Our target is an archaeal glutaredoxin, with this sequence: MSSVNEILAGAESDFVMFTTTVCPYCRRAKNMLDAKGLSVEEHDLSETPDLRIEVVTMTGHRTVPAIWDVRGDDPTFVGGSDDLLEYL

The starting binder was this nanobody, numbered sequentially along its chain: QVQLVETGGGLVQPGGSLRLSCTASGFTFKDYSENWVRQAPGKGLEWLSGIVASTGSIYYADSVKGRFTISRDNAKNTLYLQMNSLQPDDTAVYFCAKLELDPDAPGDDAIRYIWGQGTQVTVSS

Here is the predicted structure of the unmutated complex.
């Protein structure tokens, strides 16, 4: 288990967000989603280096948060906090 | 010592094709995630494609999907990028890149690309 695609496929939330323990922009992203009534499933990558490498390899996005919209049939990679602002 | 050497760049006409190669030394490709990125003149780095080491899964940026194909030959420690239907906007220095995780670095600094000198691709009529 523990592939990114398995996490995205299993999510029951509106969004999935990958974080680390120290993540100042993750709170901002969560607040934006909460303000719109959208739910988010968070996954802290601090203790899962292989999963963190996979997130970066799939997207080219090295920073956290790394955010997917999972409301549709196929997950859509949104990006980070600034990208989420433009996306919503 | 980790080294990445890109080859295969050159001048090509619009609609043409090139195949880039990246040979690695000092590490084994199959144990790491490998990527292609590019940098156009006066612009930042653009991620193009990656292979996830644990699964072999392949991903592409939307800008190159359908035109570019990443592959690797683990026996030769070599990563490839086949580029078809090239256009002037594809003009850039192309780098292969290895992801490196420093578990002691905080936050986003924990993830770094290691890349070579790059290879120039120029698409011009």
């Amino acid at each position: 288990m523990s592939s990114v695609n398995e996490i995205l496929a299993g999510a029951e939330s509106d969004f999935v967000m990958f974080t680390t323990t120290v993540c100042p922009y993750c709170r901002r992203a969560k607040n934006m989603l909460d303000a719109k009534g959208l739910s988010v499933e968070e996954h802290d990558l601090s203790e899962t280096p292989d999963l963190r490498i996979e997130v970066v390899t799939m997207t080219g996005h090295r920073t956290v948060p790394a955010i997917w919209d999972v409301r549709g049939d196929d997950p859509t990679f949104v990006g980070g906090s600034d990208d989420l602002l433009e996306y919503l | 010592q980790v080294q990445l050497v890109e080859t295969g760049g050159g001048l090509v006409q619009p609609g043409g094709s090139l195949r880039l190669s990246c040979t690695a030394s000092g590490f084994t490709f199959k144990d790491y995630s490998e990527n292609w990125v590019r940098q156009a003149p006066g612009k930042g780095l653009e991620w193009l494609s990656g292979i996830v080491a644990s699964t072999g899964s392949i991903y592409y940026a939307d800008s190159v999907k359908g035109r570019f194909t990443i592959s690797r030959d683990n026996a030769k420690n070599t990563l490839y990028l086949q580029m078809n239907s090239l256009q002037p906007d594809d003009t850039a220095v192309y780098f292969c890149a290895k992801l490196e995780l420093d578990p002691d670095a905080p936050g986003d600094d924990a993830i770094r690309y290691i890349w070579g000198q790059g290879t120039q691709v120029t698409v011009s009529s």

Every structure and outcome here comes from a computer prediction, and none has been confirmed by experiment.

The first candidate carried S33F, in CDR1, where the binder's Ser33 lay against the target's Thr57 and hydrogen-bonded to it. After this mutation, predicted binding was reduced. The variant could not be placed reliably on the target. Phenylalanine trades a small hydroxyl for a large ring, which probably had too little room here.

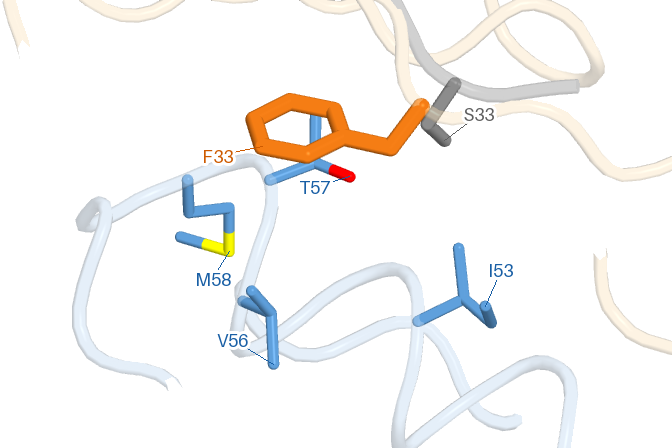
S33F laid onto the earlier design's pose, with the old side chain in gray, the new one in orange, and the target's Ile53, Val56, Thr57 and Met58 in blue. Each close-up shows one of several predicted models, with close polar atoms joined by dashes; the description keeps to bonds found in a majority of the models.

Next came L101V, in CDR3, where the binder's Leu101 rested on the target's Pro49. For this variant, predicted affinity rose relative to the baseline, by which I mean the best design so far. Valine kept Pro49 and also reached the target's Ile53, as did the binder's Ile111, although Ser33 lost its hydrogen bond. The shorter side chain may have let the loop settle closer to the target helix. L101V was carried forward.

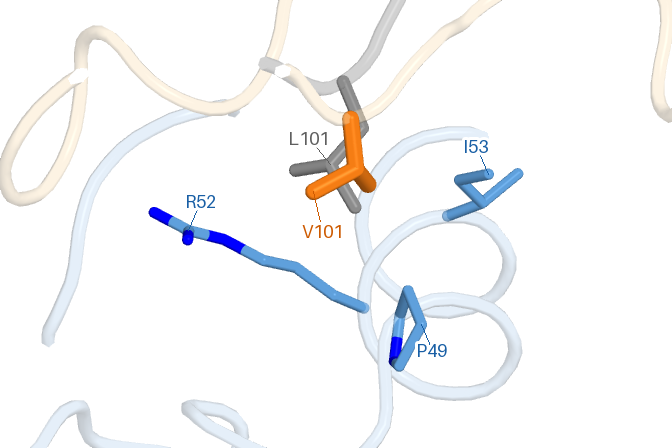
L101V beside the target's Pro49, Arg52 and Ile53.

Staying in CDR3, consider I111N. The binder's Ile111 sat among the target's Arg52, Ile53, Val56 and Arg62. When binding was modelled, the mutation hurt it badly, and no dependable arrangement of the complex emerged. Remember that arginine has a greasy stem below its charged tip, so this patch probably offered a largely nonpolar surface, a poor home for an amide.

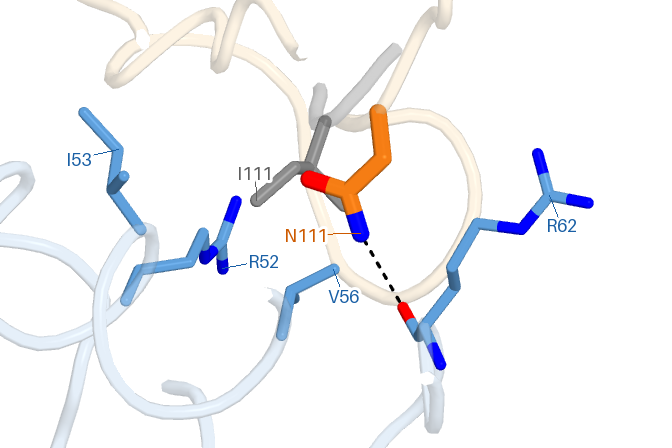
I111N among the target's Arg52, Ile53, Val56 and Arg62.

What about I111W, which offered that same patch a large aromatic side chain? Predicted binding dropped sharply, and the model could not settle on how the proteins met. Hydrophobic character alone was apparently not enough; tryptophan was likely too big for the space that isoleucine filled.

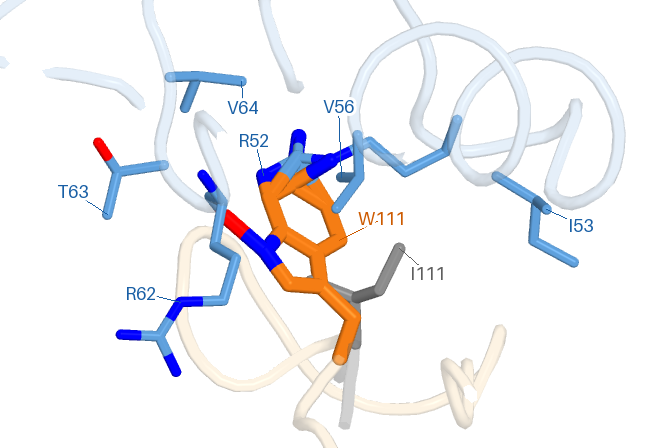
I111W with the target's Arg52, Ile53, Val56, Arg62, Thr63 and Val64.

S33V took us back to the binder's Ser33, which in this baseline still touched the target's Thr57. Computed affinity fell a long way, and there was no trustworthy complex to inspect. Valine is only a little larger than serine, but it branches close to the backbone and has no hydroxyl, and either difference might have mattered.

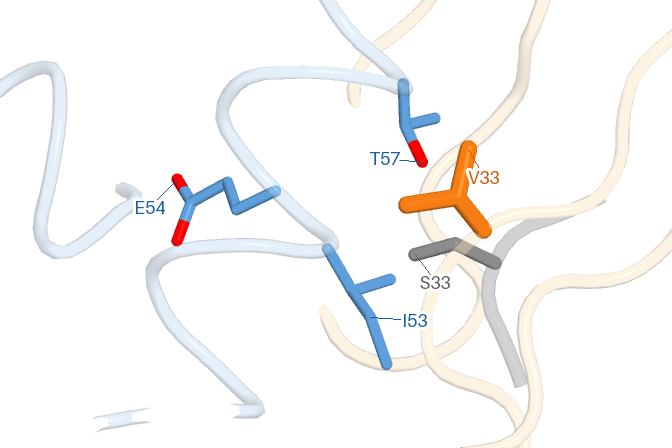
S33V overlaid on the earlier design's pose, near the target's Ile53, Glu54 and Thr57.

The next candidate, I111Y, put tyrosine where the binder's isoleucine met the target's Arg52, Ile53, Val56 and Arg62. In the prediction, this hurt binding severely and left the nanobody's placement uncertain. A long, flat ring with a polar tip presumably could not stand in for a compact, branched hydrocarbon.

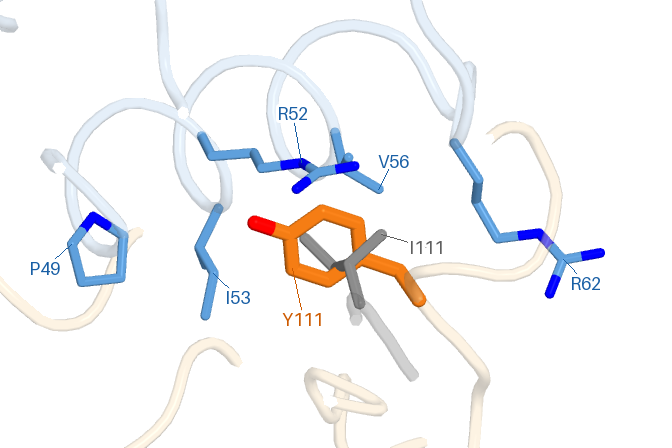
I111Y alongside the target's Pro49, Arg52, Ile53, Val56 and Arg62.

Elsewhere in CDR3, G107W added a side chain to the binder's Gly107, whose backbone hydrogen-bonded to the target's Arg52. Binding after this mutation was predicted to be weaker. Tryptophan kept that bond and spread over the target's Thr20, Val22, Pro24 and Val64. But the binder's Asp108 lost its salt bridge to Arg52 and its hydrogen bond to the Val64 backbone, while the binder's Ile111 came away from the target's Ile53. The ring seems to have made its contacts at its neighbors' expense.

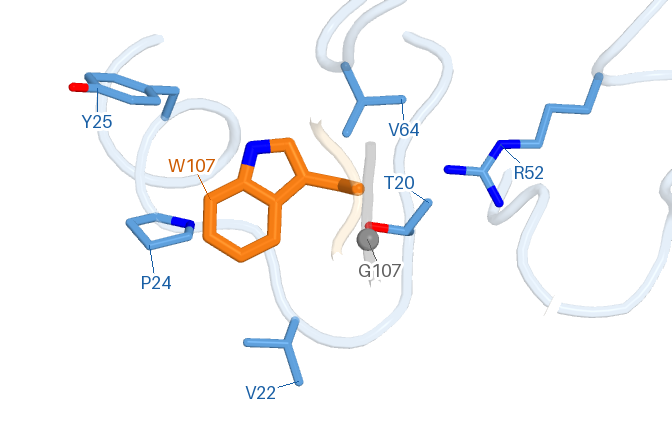
G107W with the target's Thr20, Val22, Pro24, Tyr25, Arg52 and Val64.

Then came N35H, in CDR1, where the binder's Asn35 only grazed the target's Thr57. Relative to the baseline, expected affinity fell. Yet histidine pressed against Thr57 and hydrogen-bonded to it, and the binder's Ser33 recovered its own bond there. The visible loss was between the binder's Ile111 and the target's Ile53. These contacts don't clearly explain the result, though the ring may have shifted how the nanobody sat.

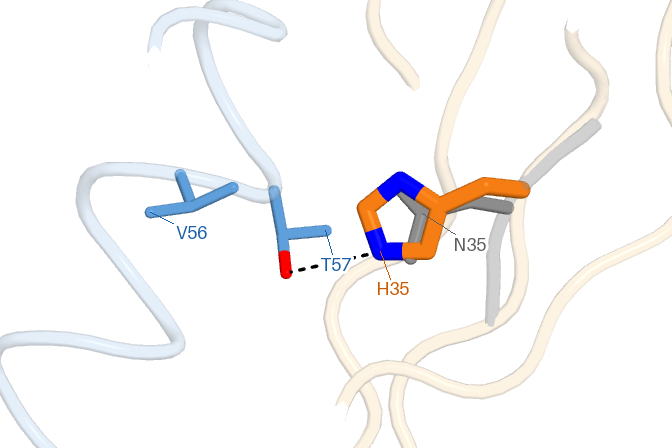
N35H next to the target's Val56 and Thr57.

G107E returned to the binder's Gly107 and its backbone hydrogen bond to the target's Arg52. Binding was modelled, and this mutation helped. Glutamate retained that bond, lay against the target's Thr20 and Val22, and hydrogen-bonded to the target's Ser46 and the Val22 backbone. Nearby, the binder's Asp108 gained contact with the target's Pro24 and a backbone-to-backbone hydrogen bond with Val64, and the binder's Asp109 met the target's Thr63.

There were costs: Asp108 lost its salt bridge, and the binder's Val101 left the target's Pro49 and Ile53. Presumably anchoring CDR3 to the target's loops was worth more, since a carboxylate is a good partner for hydroxyls and backbone amides. G107E joined L101V in the baseline.

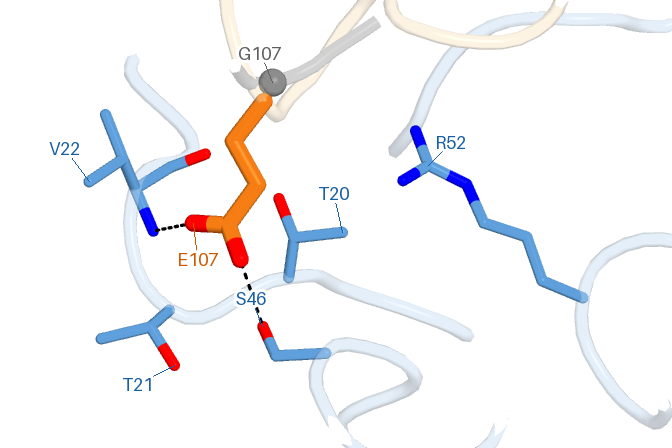
G107E beside the target's Thr20, Thr21, Val22, Ser46 and Arg52.

A few residues along, A110G removed the methyl group of the binder's Ala110, which just brushed the target's Arg52. Predicted binding was reduced. Glycine was equally peripheral, but the loop's other contacts shifted. The binder's Val101 regained the target's Pro49, its Glu107 touched the target's Thr21, its Asp108 left the target's Pro24, and its Arg112 moved away from the like-charged target Arg62. That mixture gives no clear explanation; perhaps glycine made the loop too flexible.

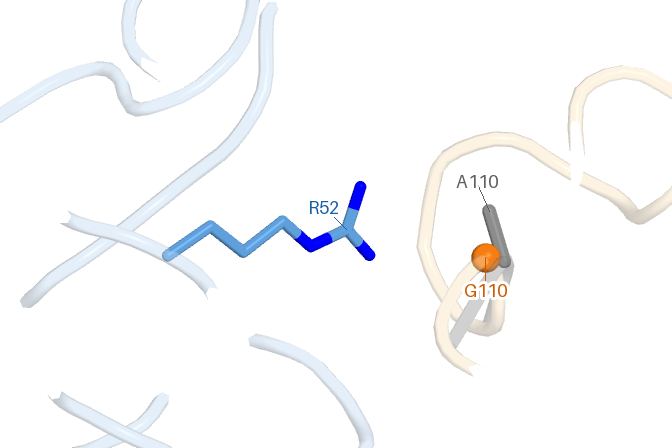
A110G near the target's Arg52.

I111Y then came up on the updated baseline, where the binder's Ile111 nestled against the target's Arg52, Val56 and Arg62, with its backbone hydrogen-bonded to Arg62. Predicted affinity fell steeply, again without a credible bound structure. Glutamate at position 107 had apparently made this spot no more welcoming to a ring.

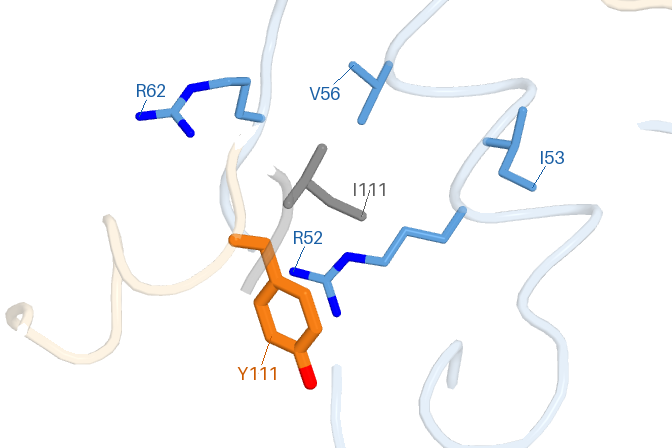
I111Y among the target's Arg52, Ile53, Val56 and Arg62.

Now take E107H. The binder's Glu107 touched the target's Thr20 and Val22 and made hydrogen bonds to Val22, Ser46 and Arg52. This mutation hurt computed binding. Histidine kept only the backbone bond to Arg52, and the binder's Asp108 lost the target's Pro24, though its Val101 recovered the target's Pro49. That supports the idea that glutamate's reach and hydrogen-bond acceptors were what suited this site.

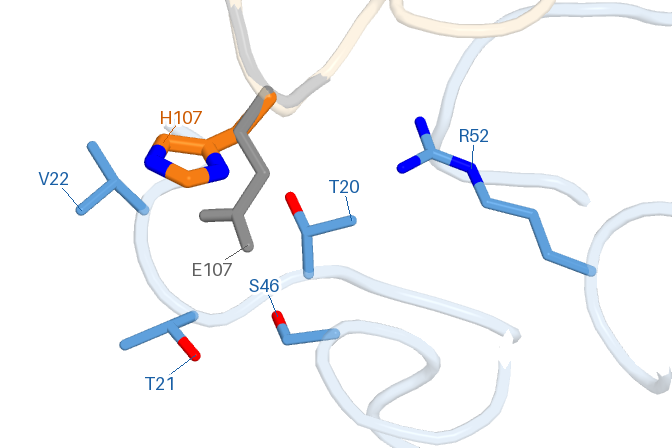
E107H with the target's Thr20, Thr21, Val22, Ser46 and Arg52.

Y113F took the hydroxyl off the binder's Tyr113, a CDR3 residue leaning on the target's Arg62. Afterward, modelled binding was weaker. Phenylalanine leaned on Arg62 too, so the contacts leave the difference unexplained. The hydroxyl might have suited the polar surroundings of the arginine.

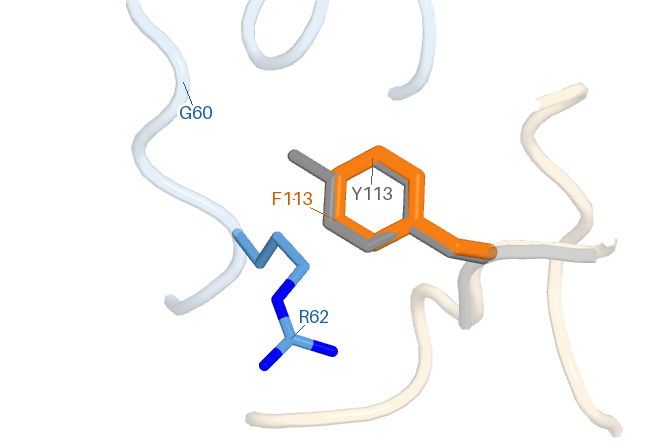
Y113F beside the target's Gly60 and Arg62.

Back in CDR1, E34M replaced the binder's Glu34, which had only glancing contact with the target's Thr57. For this variant, predicted affinity rose. Methionine hardly touched Thr57 either, so we can't point to a new contact. One possibility is that an uncharged, hydrophobic side chain supported the nanobody's own structure beneath the interface. E34M was kept, together with L101V and G107E.

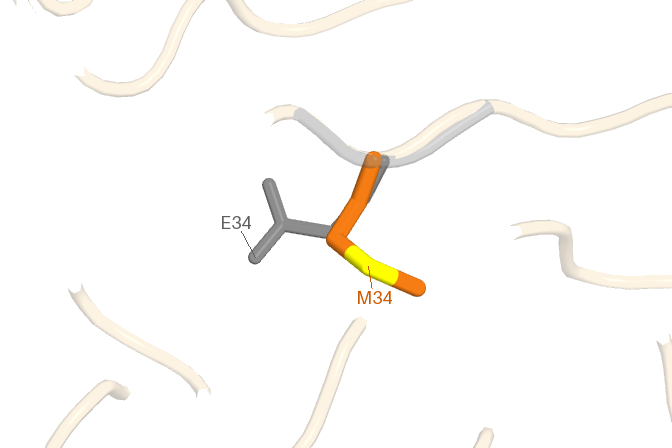
E34M, with no target residue close enough to be drawn.

In CDR2, Y59S shortened the binder's Tyr59, which hydrogen-bonded to the target's Asn5 and rested on its Met58. In the model, this neither helped nor hurt binding. Serine still touched Met58 and hydrogen-bonded to its backbone, which plausibly made up for losing Asn5. The baseline kept its tyrosine.

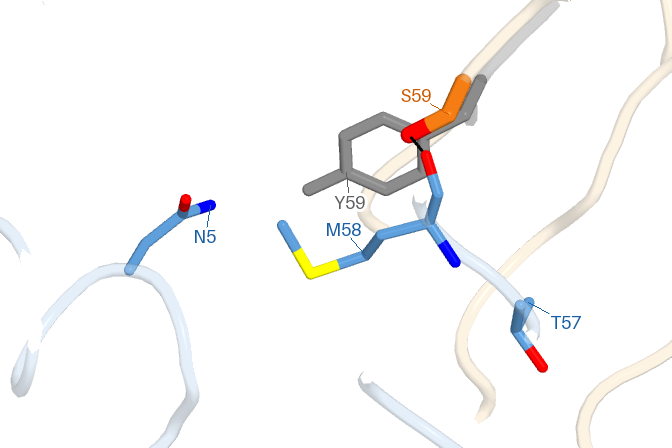
Y59S near the target's Asn5, Thr57 and Met58.

S33Q put a longer polar side chain where the binder's Ser33 met the target's Thr57. Predicted binding declined. Glutamine held on to Thr57 and reached the target's Ile53 as well, so extra contact did not translate into a benefit. Its length and flexibility may have been costly in a confined spot.

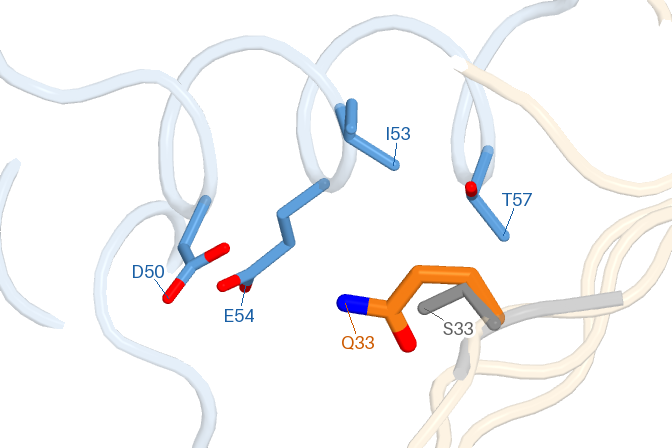
S33Q with the target's Asp50, Ile53, Glu54 and Thr57.

With I111G, the binder gave up the side chain that lay against the target's Arg52, Val56 and Arg62. Expected affinity fell far below the baseline, and the complex could not be modelled with any certainty. Glycine probably left the nonpolar patch uncovered, and may also have loosened CDR3.

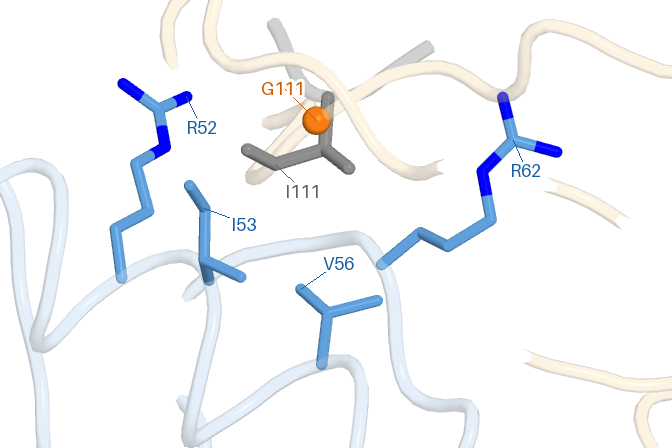
I111G amid the target's Arg52, Ile53, Val56 and Arg62.

Another candidate, S33K, brought a positive charge to the place where the binder's Ser33 touched the target's Thr57. This greatly hurt predicted binding, and no convincing binding geometry was found. Although the target's acidic Glu54 was nearby, a long, charged side chain was likely hard to accommodate against the helix.

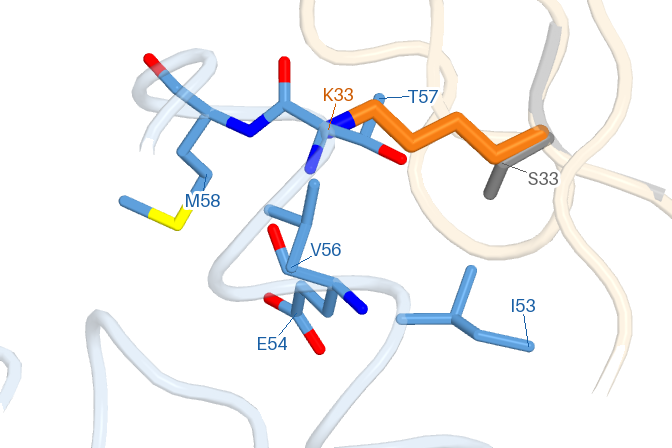
S33K placed on the earlier design's pose, with the target's Ile53, Glu54, Val56, Thr57 and Met58.

And in CDR2, V52K replaced the binder's Val52, which sat against the target's Glu54 and Thr57. Predicted binding was much reduced, with no reliable placement of the nanobody. You might imagine lysine pairing with Glu54, but losing a snug hydrophobic contact and partly burying a charge probably outweighed any attraction.

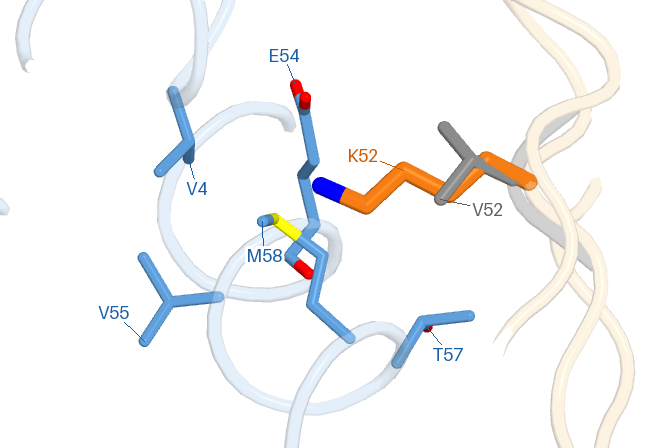
V52K superimposed on the earlier design's pose, with the target's Val4, Glu54, Val55, Thr57 and Met58.

So the best design of the series carried E34M, L101V and G107E. It was predicted to bind far better than the starting nanobody, and its interface was modelled with confidence.

Here is its sequence: QVQLVETGGGLVQPGGSLRLSCTASGFTFKDYSMNWVRQAPGKGLEWLSGIVASTGSIYYADSVKGRFTISRDNAKNTLYLQMNSLQPDDTAVYFCAKLEVDPDAPEDDAIRYIWGQGTQVTVSS

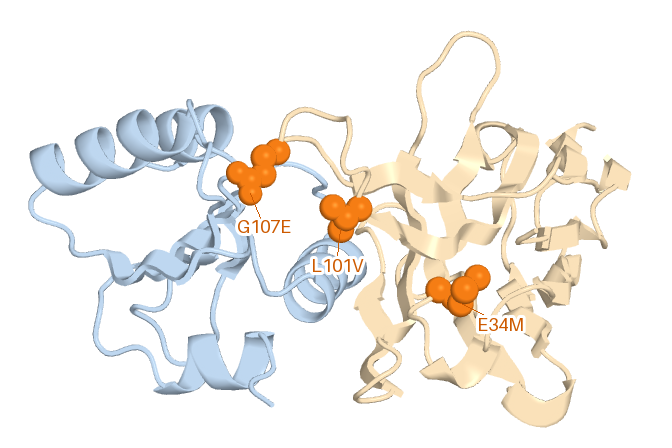
The whole final complex, with the target in pale blue, the binder in pale orange, and the side chains changed by E34M, L101V and G107E as orange spheres.

What, then, did this target want from a binder? In CDR3, the predictions favored isoleucine at 111, against the target's Arg52, Val56 and Arg62; asparagine, glycine and aromatic rings all fared far worse. They favored glutamate at 107 over glycine, histidine or tryptophan, with hydrogen bonds in the final model to the target's Ser46 and the backbone of its Thr21 and Val22. They also preferred valine to leucine at binder position 101, alanine to glycine at 110, and tyrosine to phenylalanine at 113.

Around the target's Thr57, the predictions favored modest side chains on the binder: serine at 33, asparagine at 35 and valine at 52. Methionine beat glutamate at 34, probably indirectly, while 59 accepted tyrosine or serine. The binder's Trp47 covered the target's Met58 to Gly60, its Leu99 met the target's Ile53 and Val56, and its Asp108 and Asp109 lay along the target's loops, but none of these was varied.

As for what to avoid, the predictions argued against replacing the binder's Ile111, enlarging its Ser33, or putting lysine at 33 or 52. They also warned against judging a mutation by added contacts alone, since G107W, N35H and S33Q each touched more of the target and were each predicted to bind less well.